Substitutions in a minibinder against phosphopantetheine adenylyltransferase

The starting design is a 67-residue minibinder with three helices and a short strand near its C terminus. It rests against its target, bacterial phosphopantetheine adenylyltransferase, mainly through its first and third helices. All structures and binding effects described here are computed, and none has been measured in the laboratory.

Target sequence: MKRAVKAIYPGSFDPITNGHIYIAERAASIFDEVRVSVLVNSQKRSTFSVDERCSMAREALSYLPNVTVGHFQGLLVDYLRCEESRVIIRGLRAMSDFEYEFQMALMNRQLAPEIETFFIVTDPQYSYISSSVIRDIFQFGGSVHDVVPPGVFRRLRERFPPQTPQTPQRNPAGEQRKTEGGAP

Starting binder sequence: MYEGWTPEQLIGELSEVTYKYHNGLISKEEYEKAVEELRKYMDEELVERVIKSVSEHGIIVFASRER

Predicted complex (target, then binder):
């Protein structure tokens, strides 16, 4: 009797994007089970609550029968042990992500030698997508309809309701919030 | 020879050799030999599922190193 292989796909998913869906889909085609796992960091502010992020992810991934959604706090390797998983899934959008992700995979292996990390290269059509970029584009009045699930789009509208049409006339040059450090 | 390898390690190895073959990093003969050996330790359904996924839907790059 062969043991089922369960994979954990961790992330902030704030919110989940079509790039994340692609990665989860690829993982679900290989592993017997995939648990998409929302990171809870009580010391950081997120745009959406853990419950909202999990709800959006469950709705978006419901068409995949072997995918479930959960959340965790603390060390990823401890979570994998609690979930009886030996596989971490990470997505790569560009080669610049690889050095950081590879270093993290080596650290996780040092902490838990039984754990393997699998990298899935995202579809080129999603290579420019991150949750933070999507949140920013939406708040500036840009369209994100094609890069997020419908349920995510609806919740973005609820969280950031339109106040005035944002016309791209004489806009001040690139006011940006401080960048967030982090990989997908 | 993959005696004692976990299912996770076997999936990783199959993914890696399939990626290498499709990107011209190993020969067809090397690939077929590797897959034949891995089939001794993996369910046929799983082997086909991994090969199909890597070949059709993207590249899975295995980060772990055997030692």
């Amino acid at each position: 009797m062969k043991r089922a292989v369960k994979a954990i796909y961790p992330g902030s998913f704030d919110p989940i994007t079509n790039g994340h869906i692609y990665i989860a889909e690829r993982a679900a085609s290989i592993f017997d089970e995939v648990r998409v796992s929302v990171l809870v960091n009580s010391q950081k502010r997120s745009t959406f609550s853990v419950d909202e992020r999990c709800s959006m992810a469950r709705e978006a991934l419901s068409y995949l029968p072997n995918v479930t959604v959960g959340h965790f706090q603390g060390l990823l390797v401890d979570y994998l042990r609690c979930e009886e998983s030996r596989v971490i899934i990470r997505g790569l959008r560009a080669m610049s992500d690889f050095e950081y992700e590879f270093q993290m995979a080596l650290m996780n292996r040092q902490l838990a030698p039984e754990i393997e990390t699998f990298f899935i290269v995202t579809d080129p059509q999603y290579s420019y997508i991150s949750s933070s970029v999507i949140r920013d584009i939406f708040q500036f009045g840009g369209s994100v309809h094609d890069v997020v699930p419908p349920g995510v789009f609806r919740r973005l509208r609820e969280r950031f309701p339109p106040q005035t049409p944002q016309t791209p006339q004489r806009n001040p040059a690139g006011e940006q919030r401080k960048t967030e450090g982090g990989a997908p | 020879m993959y005696e004692g390898w976990t299912p996770e390690q076997l999936i990783g190895e199959l993914s890696e050799v399939t990626y290498k073959y499709h990107n011209g990093l190993i020969s067809k003969e090397e690939y077929e030999k590797a897959v034949e050996e891995l089939r001794k330790y993996m369910d046929e359904e799983l082997v086909e599922r991994v090969i199909k996924s890597v070949s059709e839907h993207g590249i899975i790059v295995f980060a772990s190193r055997e030692r």

In the binder's first helix, Glu8 forms a salt bridge with target Arg3, while Ile11 lies against target Val5, Phe31 and Phe118. From the third helix, Arg49, Ser53 and His57 hydrogen-bond to the target helix bearing Arg26, Ser29 and Ile30. In the tail, Ser64 hydrogen-bonds to target Glu116.

Each variant is built from and compared with the best design so far, called the reference. Residues belong to the binder unless identified as the target's.

1. Ser15→Gly/Met42→Phe/Phe62→Leu is predicted to be harmful. On the strand, Leu62 reaches target Phe98, whereas phenylalanine only grazed target Glu116 and Thr117. Positions 15 and 42 lose their marginal contacts, and Arg49 loses its hydrogen bond to the backbone of target Ile30. Glycine may also destabilize the first helix. The starting design remains the reference.

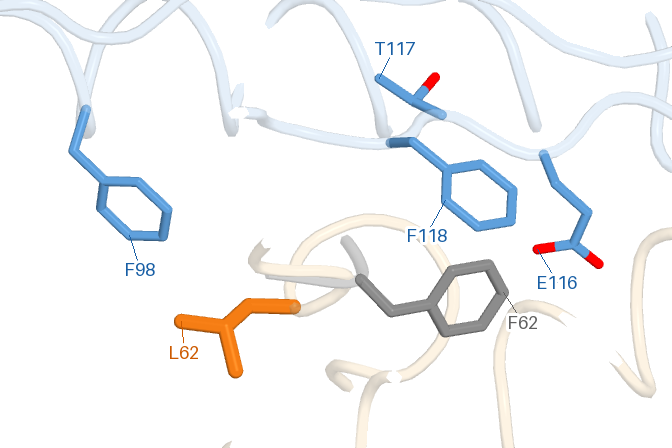
Phe62→Leu, with the old side chain in gray, the new one in orange, and target Phe98, Glu116, Thr117 and Phe118 in blue. Each close-up shows one of several predicted models, with close polar atoms joined by dashes; only those that persist from model to model count as bonds in the text.

2. Ser53→Val/Ile60→Met/Ala63→Ser is predicted to bind more tightly and becomes the reference. In the third helix, Val53 gives up serine's hydrogen bond to target Ser29 and sits against target Arg26 and Ile30. Met60 replaces glancing contacts with packing against target Phe98 and Phe119 and a backbone hydrogen bond to the latter. Ser63 gains a backbone hydrogen bond to target Arg109. The binder strand now pairs with a target strand, which plausibly explains the gain, although no single substitution can be credited.

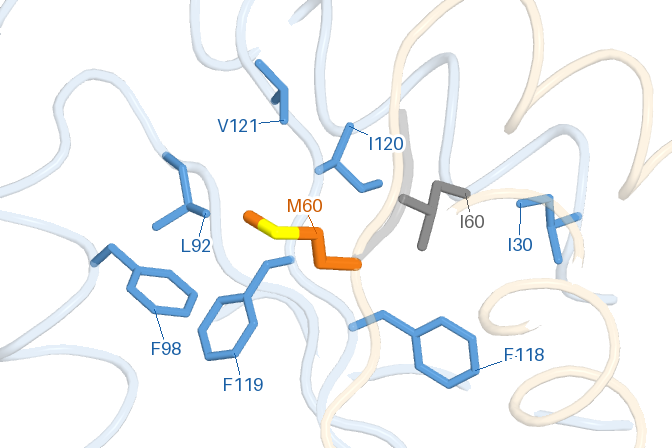
Ile60→Met among target Leu92, Phe98, Phe118, Phe119 and Val121.

3. Val53→Ser/Met60→Ile/Phe62→Met is inferior by the score. In the reference, Phe62 contacts target Phe102 and Ala105 and pairs with the backbone of target Thr117. Met62 instead meets target Phe98, Ile60 shifts to target Val121, and both lose their backbone pairing. Ser53 recovers its bond to target Ser29, apparently too little to offset the displaced strand.

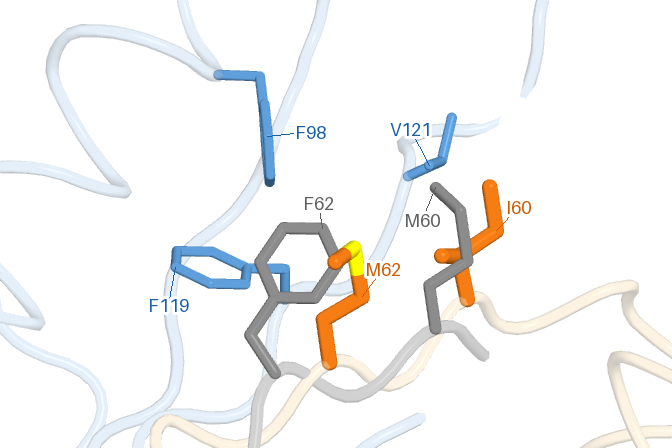
Phe62→Met and Met60→Ile near target Phe98, Phe119 and Val121, with the old binder laid onto the new pose.

4. Met60→Ile/Phe62→Leu/Glu66→Asp is predicted to be advantageous, and all three substitutions are carried forward. Ile60 keeps methionine's contacts. Leu62 preserves the backbone pairing and extends its packing beyond target Phe102 and Ala105 to Leu106 and Arg109, suggesting that a branched aliphatic side chain fits this helix face. Asp66 touches target Pro113, where glutamate had no stable partner. Leu62 also appeared in variant 1, so its value may depend on an already paired strand.

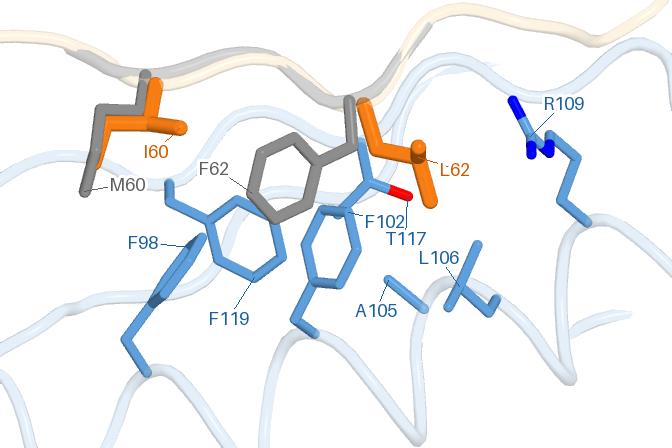
Phe62→Leu and Met60→Ile with target Phe98, Phe102, Ala105, Leu106, Arg109, Thr117 and Phe119.

5. Gln9→Glu/Gly58→Asp is predicted to bind more weakly. Gln9 rested against target Glu116, and glutamate places a like charge there, which is probably repulsive. Asp58, in the loop before the strand, retains the backbone bond to target Val121 and adds packing, but Ser64 loses some contact with target Ile115 and Glu116.

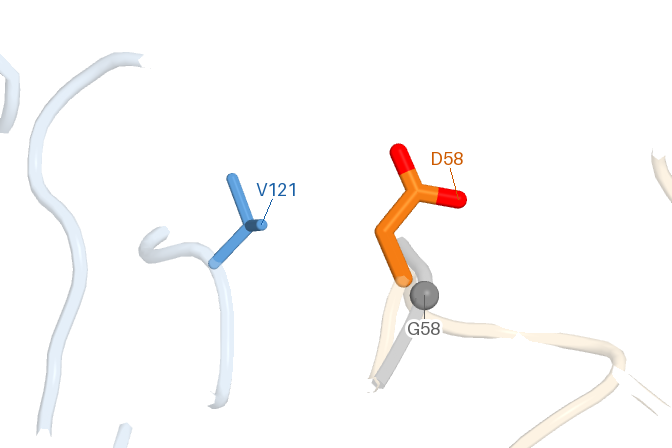
Gly58→Asp beside target Val121.

6. Tyr41→Val/Ile60→Met is inferior to the reference by the score. Position 41, in the second helix, has no stable target contact before or after, and Met60 keeps isoleucine's partners. Apart from reduced packing by Ser64, the contacts offer little explanation.

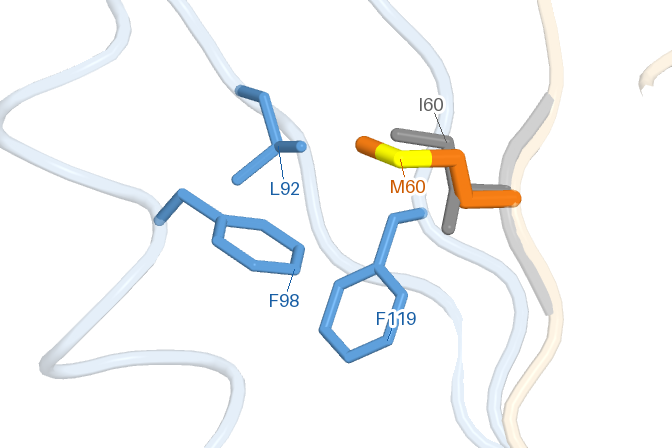
Ile60→Met with target Leu92, Phe98 and Phe119.

7. For Glu8→Ala/Tyr41→Val/Ile60→Met, the predicted effect is harmful. Ala8 gives up the salt bridge to target Arg3 and close packing against target Val5, Arg86 and Val87. Because the other two substitutions were already unfavorable together, the decline cannot be assigned to alanine.

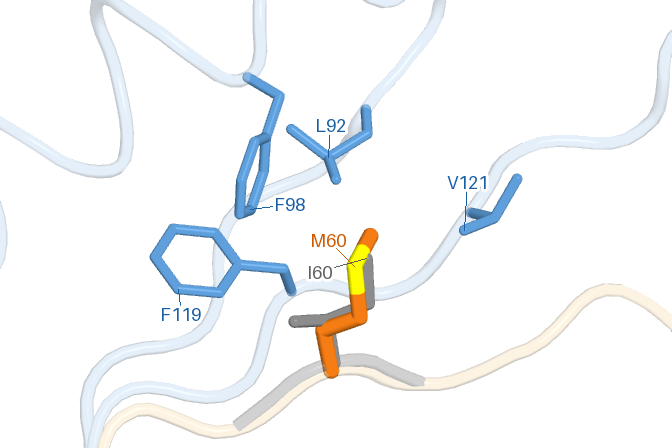
Ile60→Met with target Leu92, Phe98, Phe119 and Val121.

8. Glu16→Lys/Tyr41→Val is superior by the score and becomes the reference. Neither helical position holds a target contact before or after, so any effect is presumably indirect. Elsewhere, Glu56 replaces His57 as the hydrogen-bond partner of target Tyr22, His57 meets target Pro124, and Ser63 bonds to target Glu116.

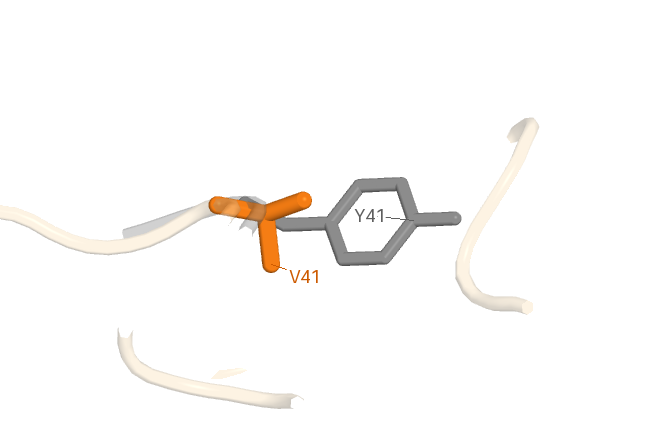
Tyr41→Val, with no target residue near enough to be drawn.

9. Gly12→Ile/Ile59→Trp/Ser64→Tyr is predicted to be severely damaging. Ile12 presses against target Glu116 and Phe118, while neighboring Ile11 loses the latter. Trp59 exchanges target Ile120 for Ile30. Tyr64 abandons serine's hydrogen bonds to target Glu116 and moves to target Leu106 and Arg109. The added bulk seems to displace existing interactions.

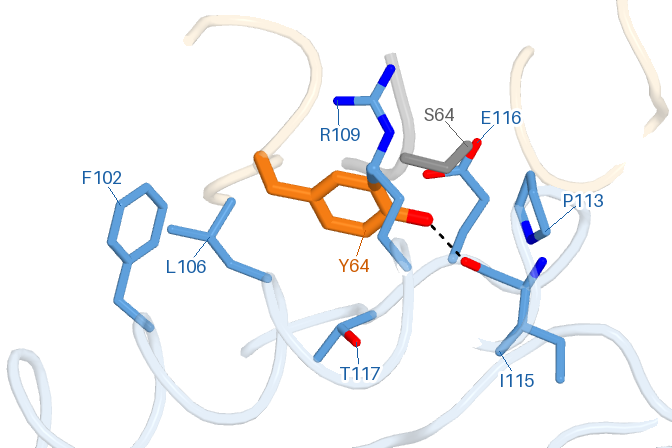
Ser64→Tyr near target Leu106, Arg109 and Glu116, with the old binder laid onto the new pose.

10. Gly12→Pro/Arg49→Ser/Arg65→Lys is far inferior by the score. The binder cannot be placed reliably, so its new contacts are unknown. Proline may distort the first helix beside target Phe118, and serine may be too short to reproduce the bond from Arg49 to the backbone of target Ser29.

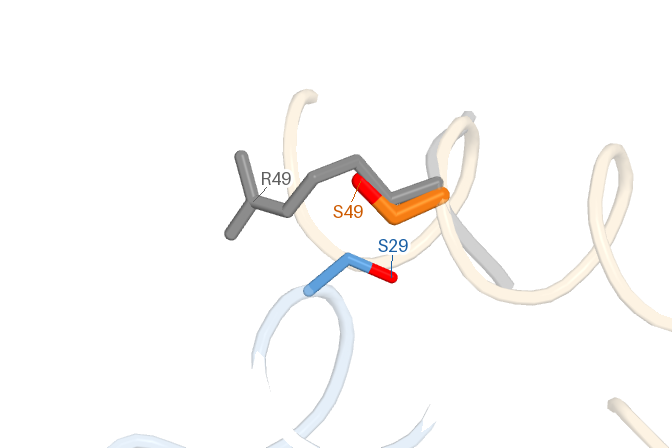
Arg49→Ser near target Ser29, with the variant laid onto the reference pose.

11. Leu46→Ile/Glu56→Leu is predicted to bind much more weakly. Both third-helix positions disengage: Ile46 leaves target Ile30, and Leu56 can form neither glutamate's hydrogen bond to target Tyr22 nor its salt bridge to target Arg26. His57 turns to those residues and leaves target Val121 and Asp123. Disruption of this polar network is a likely cause.

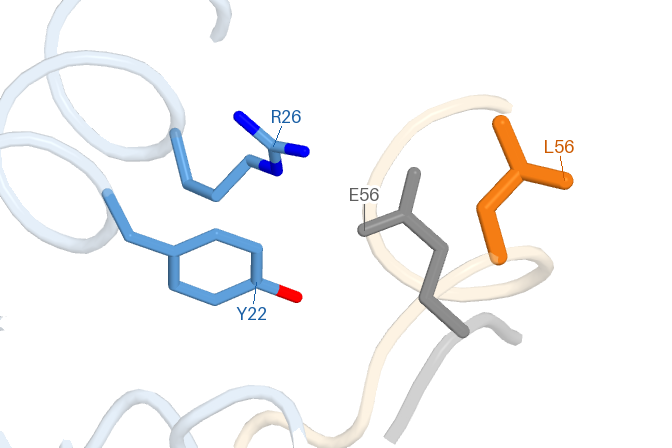
Glu56→Leu with target Tyr22 and Arg26.

12. Arg49→Asn/Ser64→Phe/Asp66→Lys is predicted to be very harmful. Asn49 preserves the bond to the backbone of target Ser29, which points to the tail as the likelier problem. Phe64 trades the hydrogen bonds to target Glu116 for packing against target Arg109. Lys66 loses aspartate's faint contact with that arginine, whose charge it now shares.

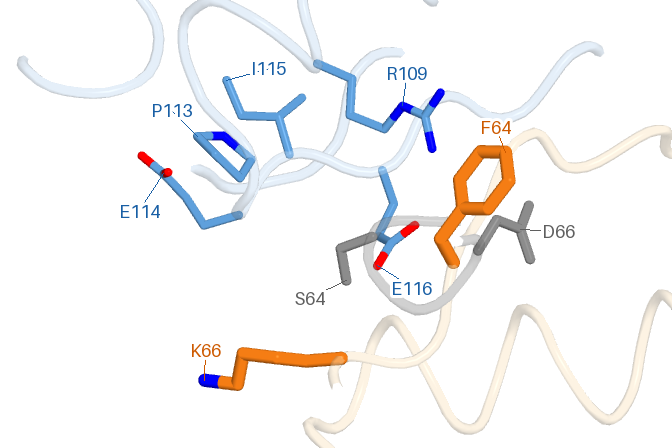
Ser64→Phe and Asp66→Lys with target Arg109 and Pro113 through Glu116.

13. With Glu8→Arg/Ile60→Thr/Ser63→Val, predicted binding is far weaker, and no dependable binding geometry emerges. Judging from the reference, arginine would turn the salt bridge with target Arg3 into repulsion, with target Arg86 also nearby. Threonine would bring a hydroxyl against target Phe98 and Phe119, and valine would remove the hydroxyl that bonds to target Glu116.

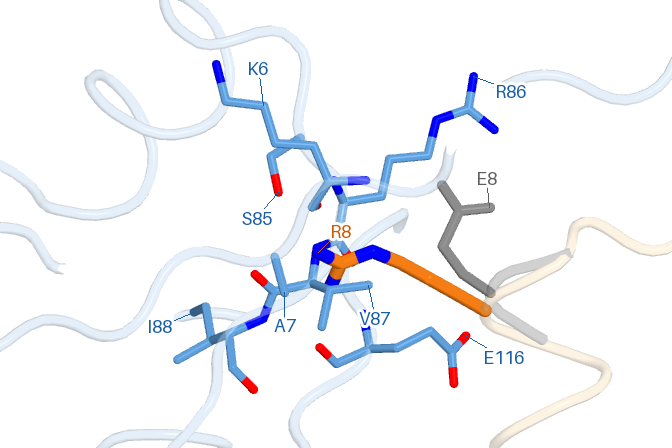
Glu8→Arg near target Lys6, Arg86, Val87 and Glu116, with the variant laid onto the reference pose.

14. Glu8→Ala/Leu46→Ile is predicted to be tolerated, with no clear change, and the reference stands. Ala8 loses the salt bridge to target Arg3, and Ile46 only brushes target Ile30, so both original contacts appear dispensable. By inference, Glu56→Leu accounts for most of the loss in variant 11.

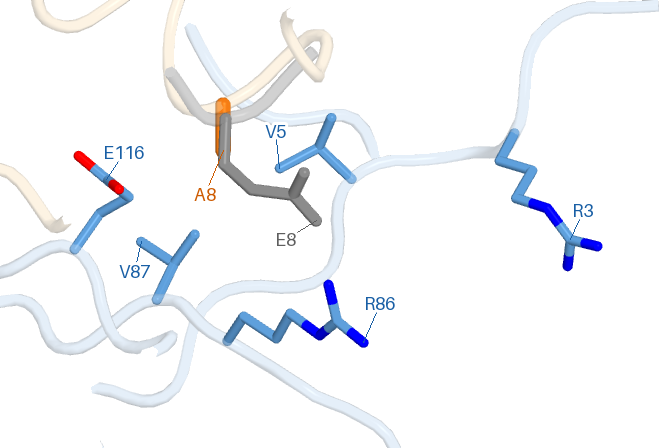
Glu8→Ala with target Arg3, Val5, Arg86, Val87 and Glu116.

15. Val53→Glu/Glu56→Tyr/Ser64→Asn is markedly inferior by the score. Glu53 gains a salt bridge to target Arg26 and a hydrogen bond to target Ser29, but sets a charge against nonpolar target Ile30. Tyr56 loses glutamate's polar contacts, and Asn64 bonds to the backbone of target Pro113 instead of target Glu116. The new bonds apparently do not compensate for those lost.

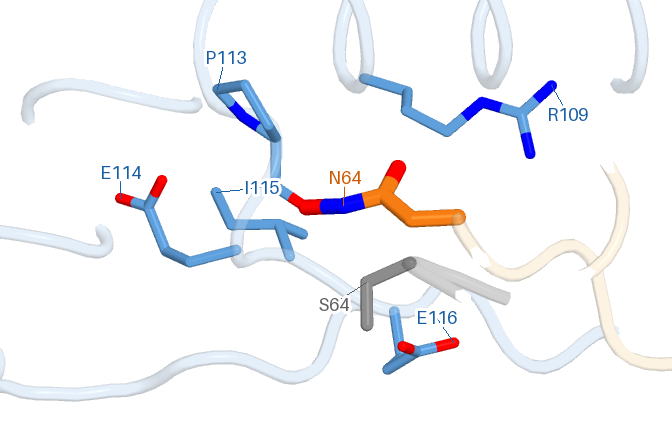
Ser64→Asn with target Arg109 and Pro113 through Glu116.

16. Val53→Gly/Ile60→Asn is predicted to be highly damaging. Glycine removes the packing against target Arg26 and Ile30 and may loosen the third helix. Asn60 leaves target Phe98 and Phe119 for Val121 and loses its backbone pairing, consistent with a polar amide being ill suited to this aromatic patch.

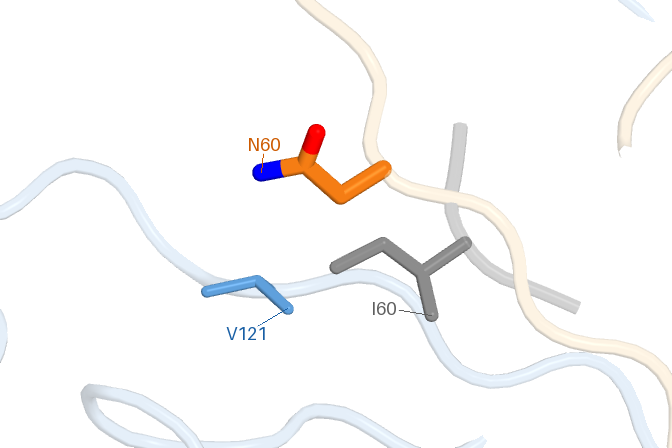
Ile60→Asn beside target Val121, with the old binder laid onto the new pose.

17. For Gln9→Glu/Tyr31→Phe/Ile60→Phe, weaker binding is predicted. Phe60 keeps isoleucine's contacts and adds target Phe102, while position 31 stays out of the interface. However, Glu9 again approaches target Glu116, and Glu56 loses its bonds to target Tyr22 and Arg26. Either change could outweigh the extra packing.

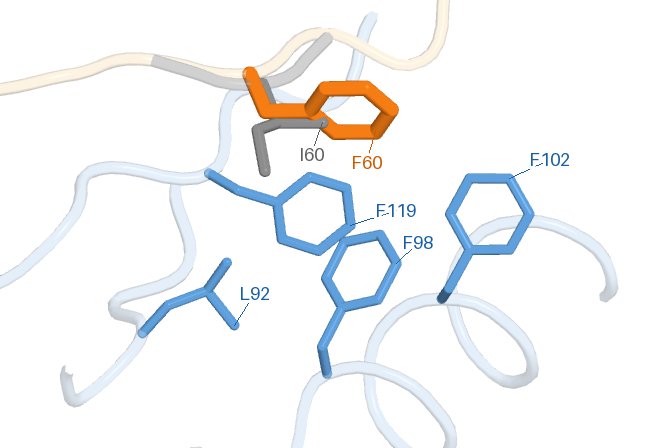
Ile60→Phe among target Leu92, Phe98, Phe102 and Phe119.

18. Gly58→Thr/Asp66→Tyr is predicted to be harmful. Thr58 keeps the backbone bond to target Val121 and adds packing there, while Tyr66 finds no stable partner. Val50 loses target Ile30 and Glu56 loses target Tyr22, perhaps because a branched residue in the loop shifts the preceding helix.

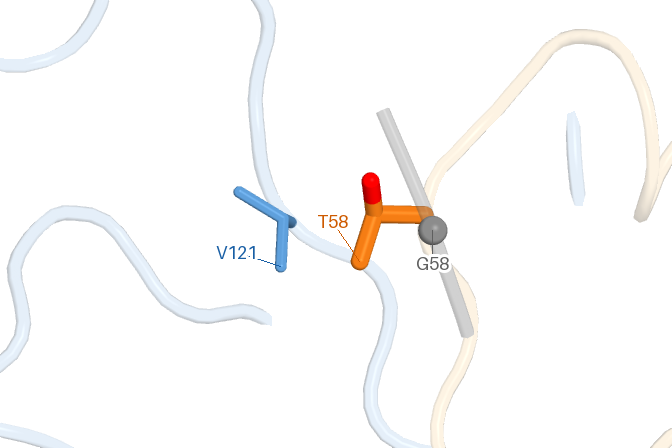
Gly58→Thr beside target Val121.

The best design overall is variant 8, which is far superior to the start by the score and has a confidently predicted interface. It carries Glu16→Lys/Tyr41→Val/Ser53→Val/Phe62→Leu/Ala63→Ser/Glu66→Asp, with position 60 back at isoleucine.

Final binder sequence: MYEGWTPEQLIGELSKVTYKYHNGLISKEEYEKAVEELRKVMDEELVERVIKVVSEHGIIVLSSRDR

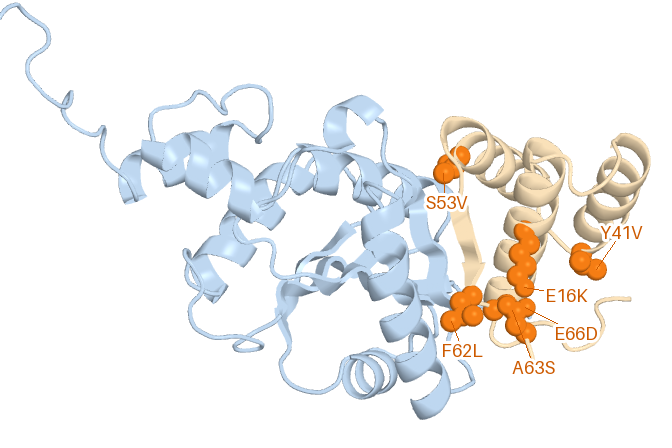
The final complex, with the target in pale blue, the binder in pale orange and the side chains that differ from the start as orange spheres.

The predictions favor a binder that pairs with the target's strand, using the backbones of Gly58, Ile60 and Leu62 to bond to target Val121, Phe119 and Thr117. Medium-sized hydrophobic side chains accompany this pairing: Ile59 and Val61 against target Phe118, Ile60 against target Phe98 and Phe119, and Leu62 against the target helix from Phe102 to Arg109. Ile11, Val50 and Val53 cover target Ile30. At the edges, the favored residues are polar: an acid at 56 for target Tyr22 and Arg26, histidine at 57 for target Asp123, and small hydroxyl side chains at 63 and 64 for target Glu116.

Since every variant combines substitutions, the individual liabilities are inferred. The predictions disfavor polar residues at 60, replacement of Val53, Glu56 or Ser64, larger residues at Gly12 or Gly58, and like charges facing the target at 8 or 9. The salt bridge from Glu8 appears expendable, whereas added contacts seem to offer little when they cost the strand pairing or the polar bonds on either side of it.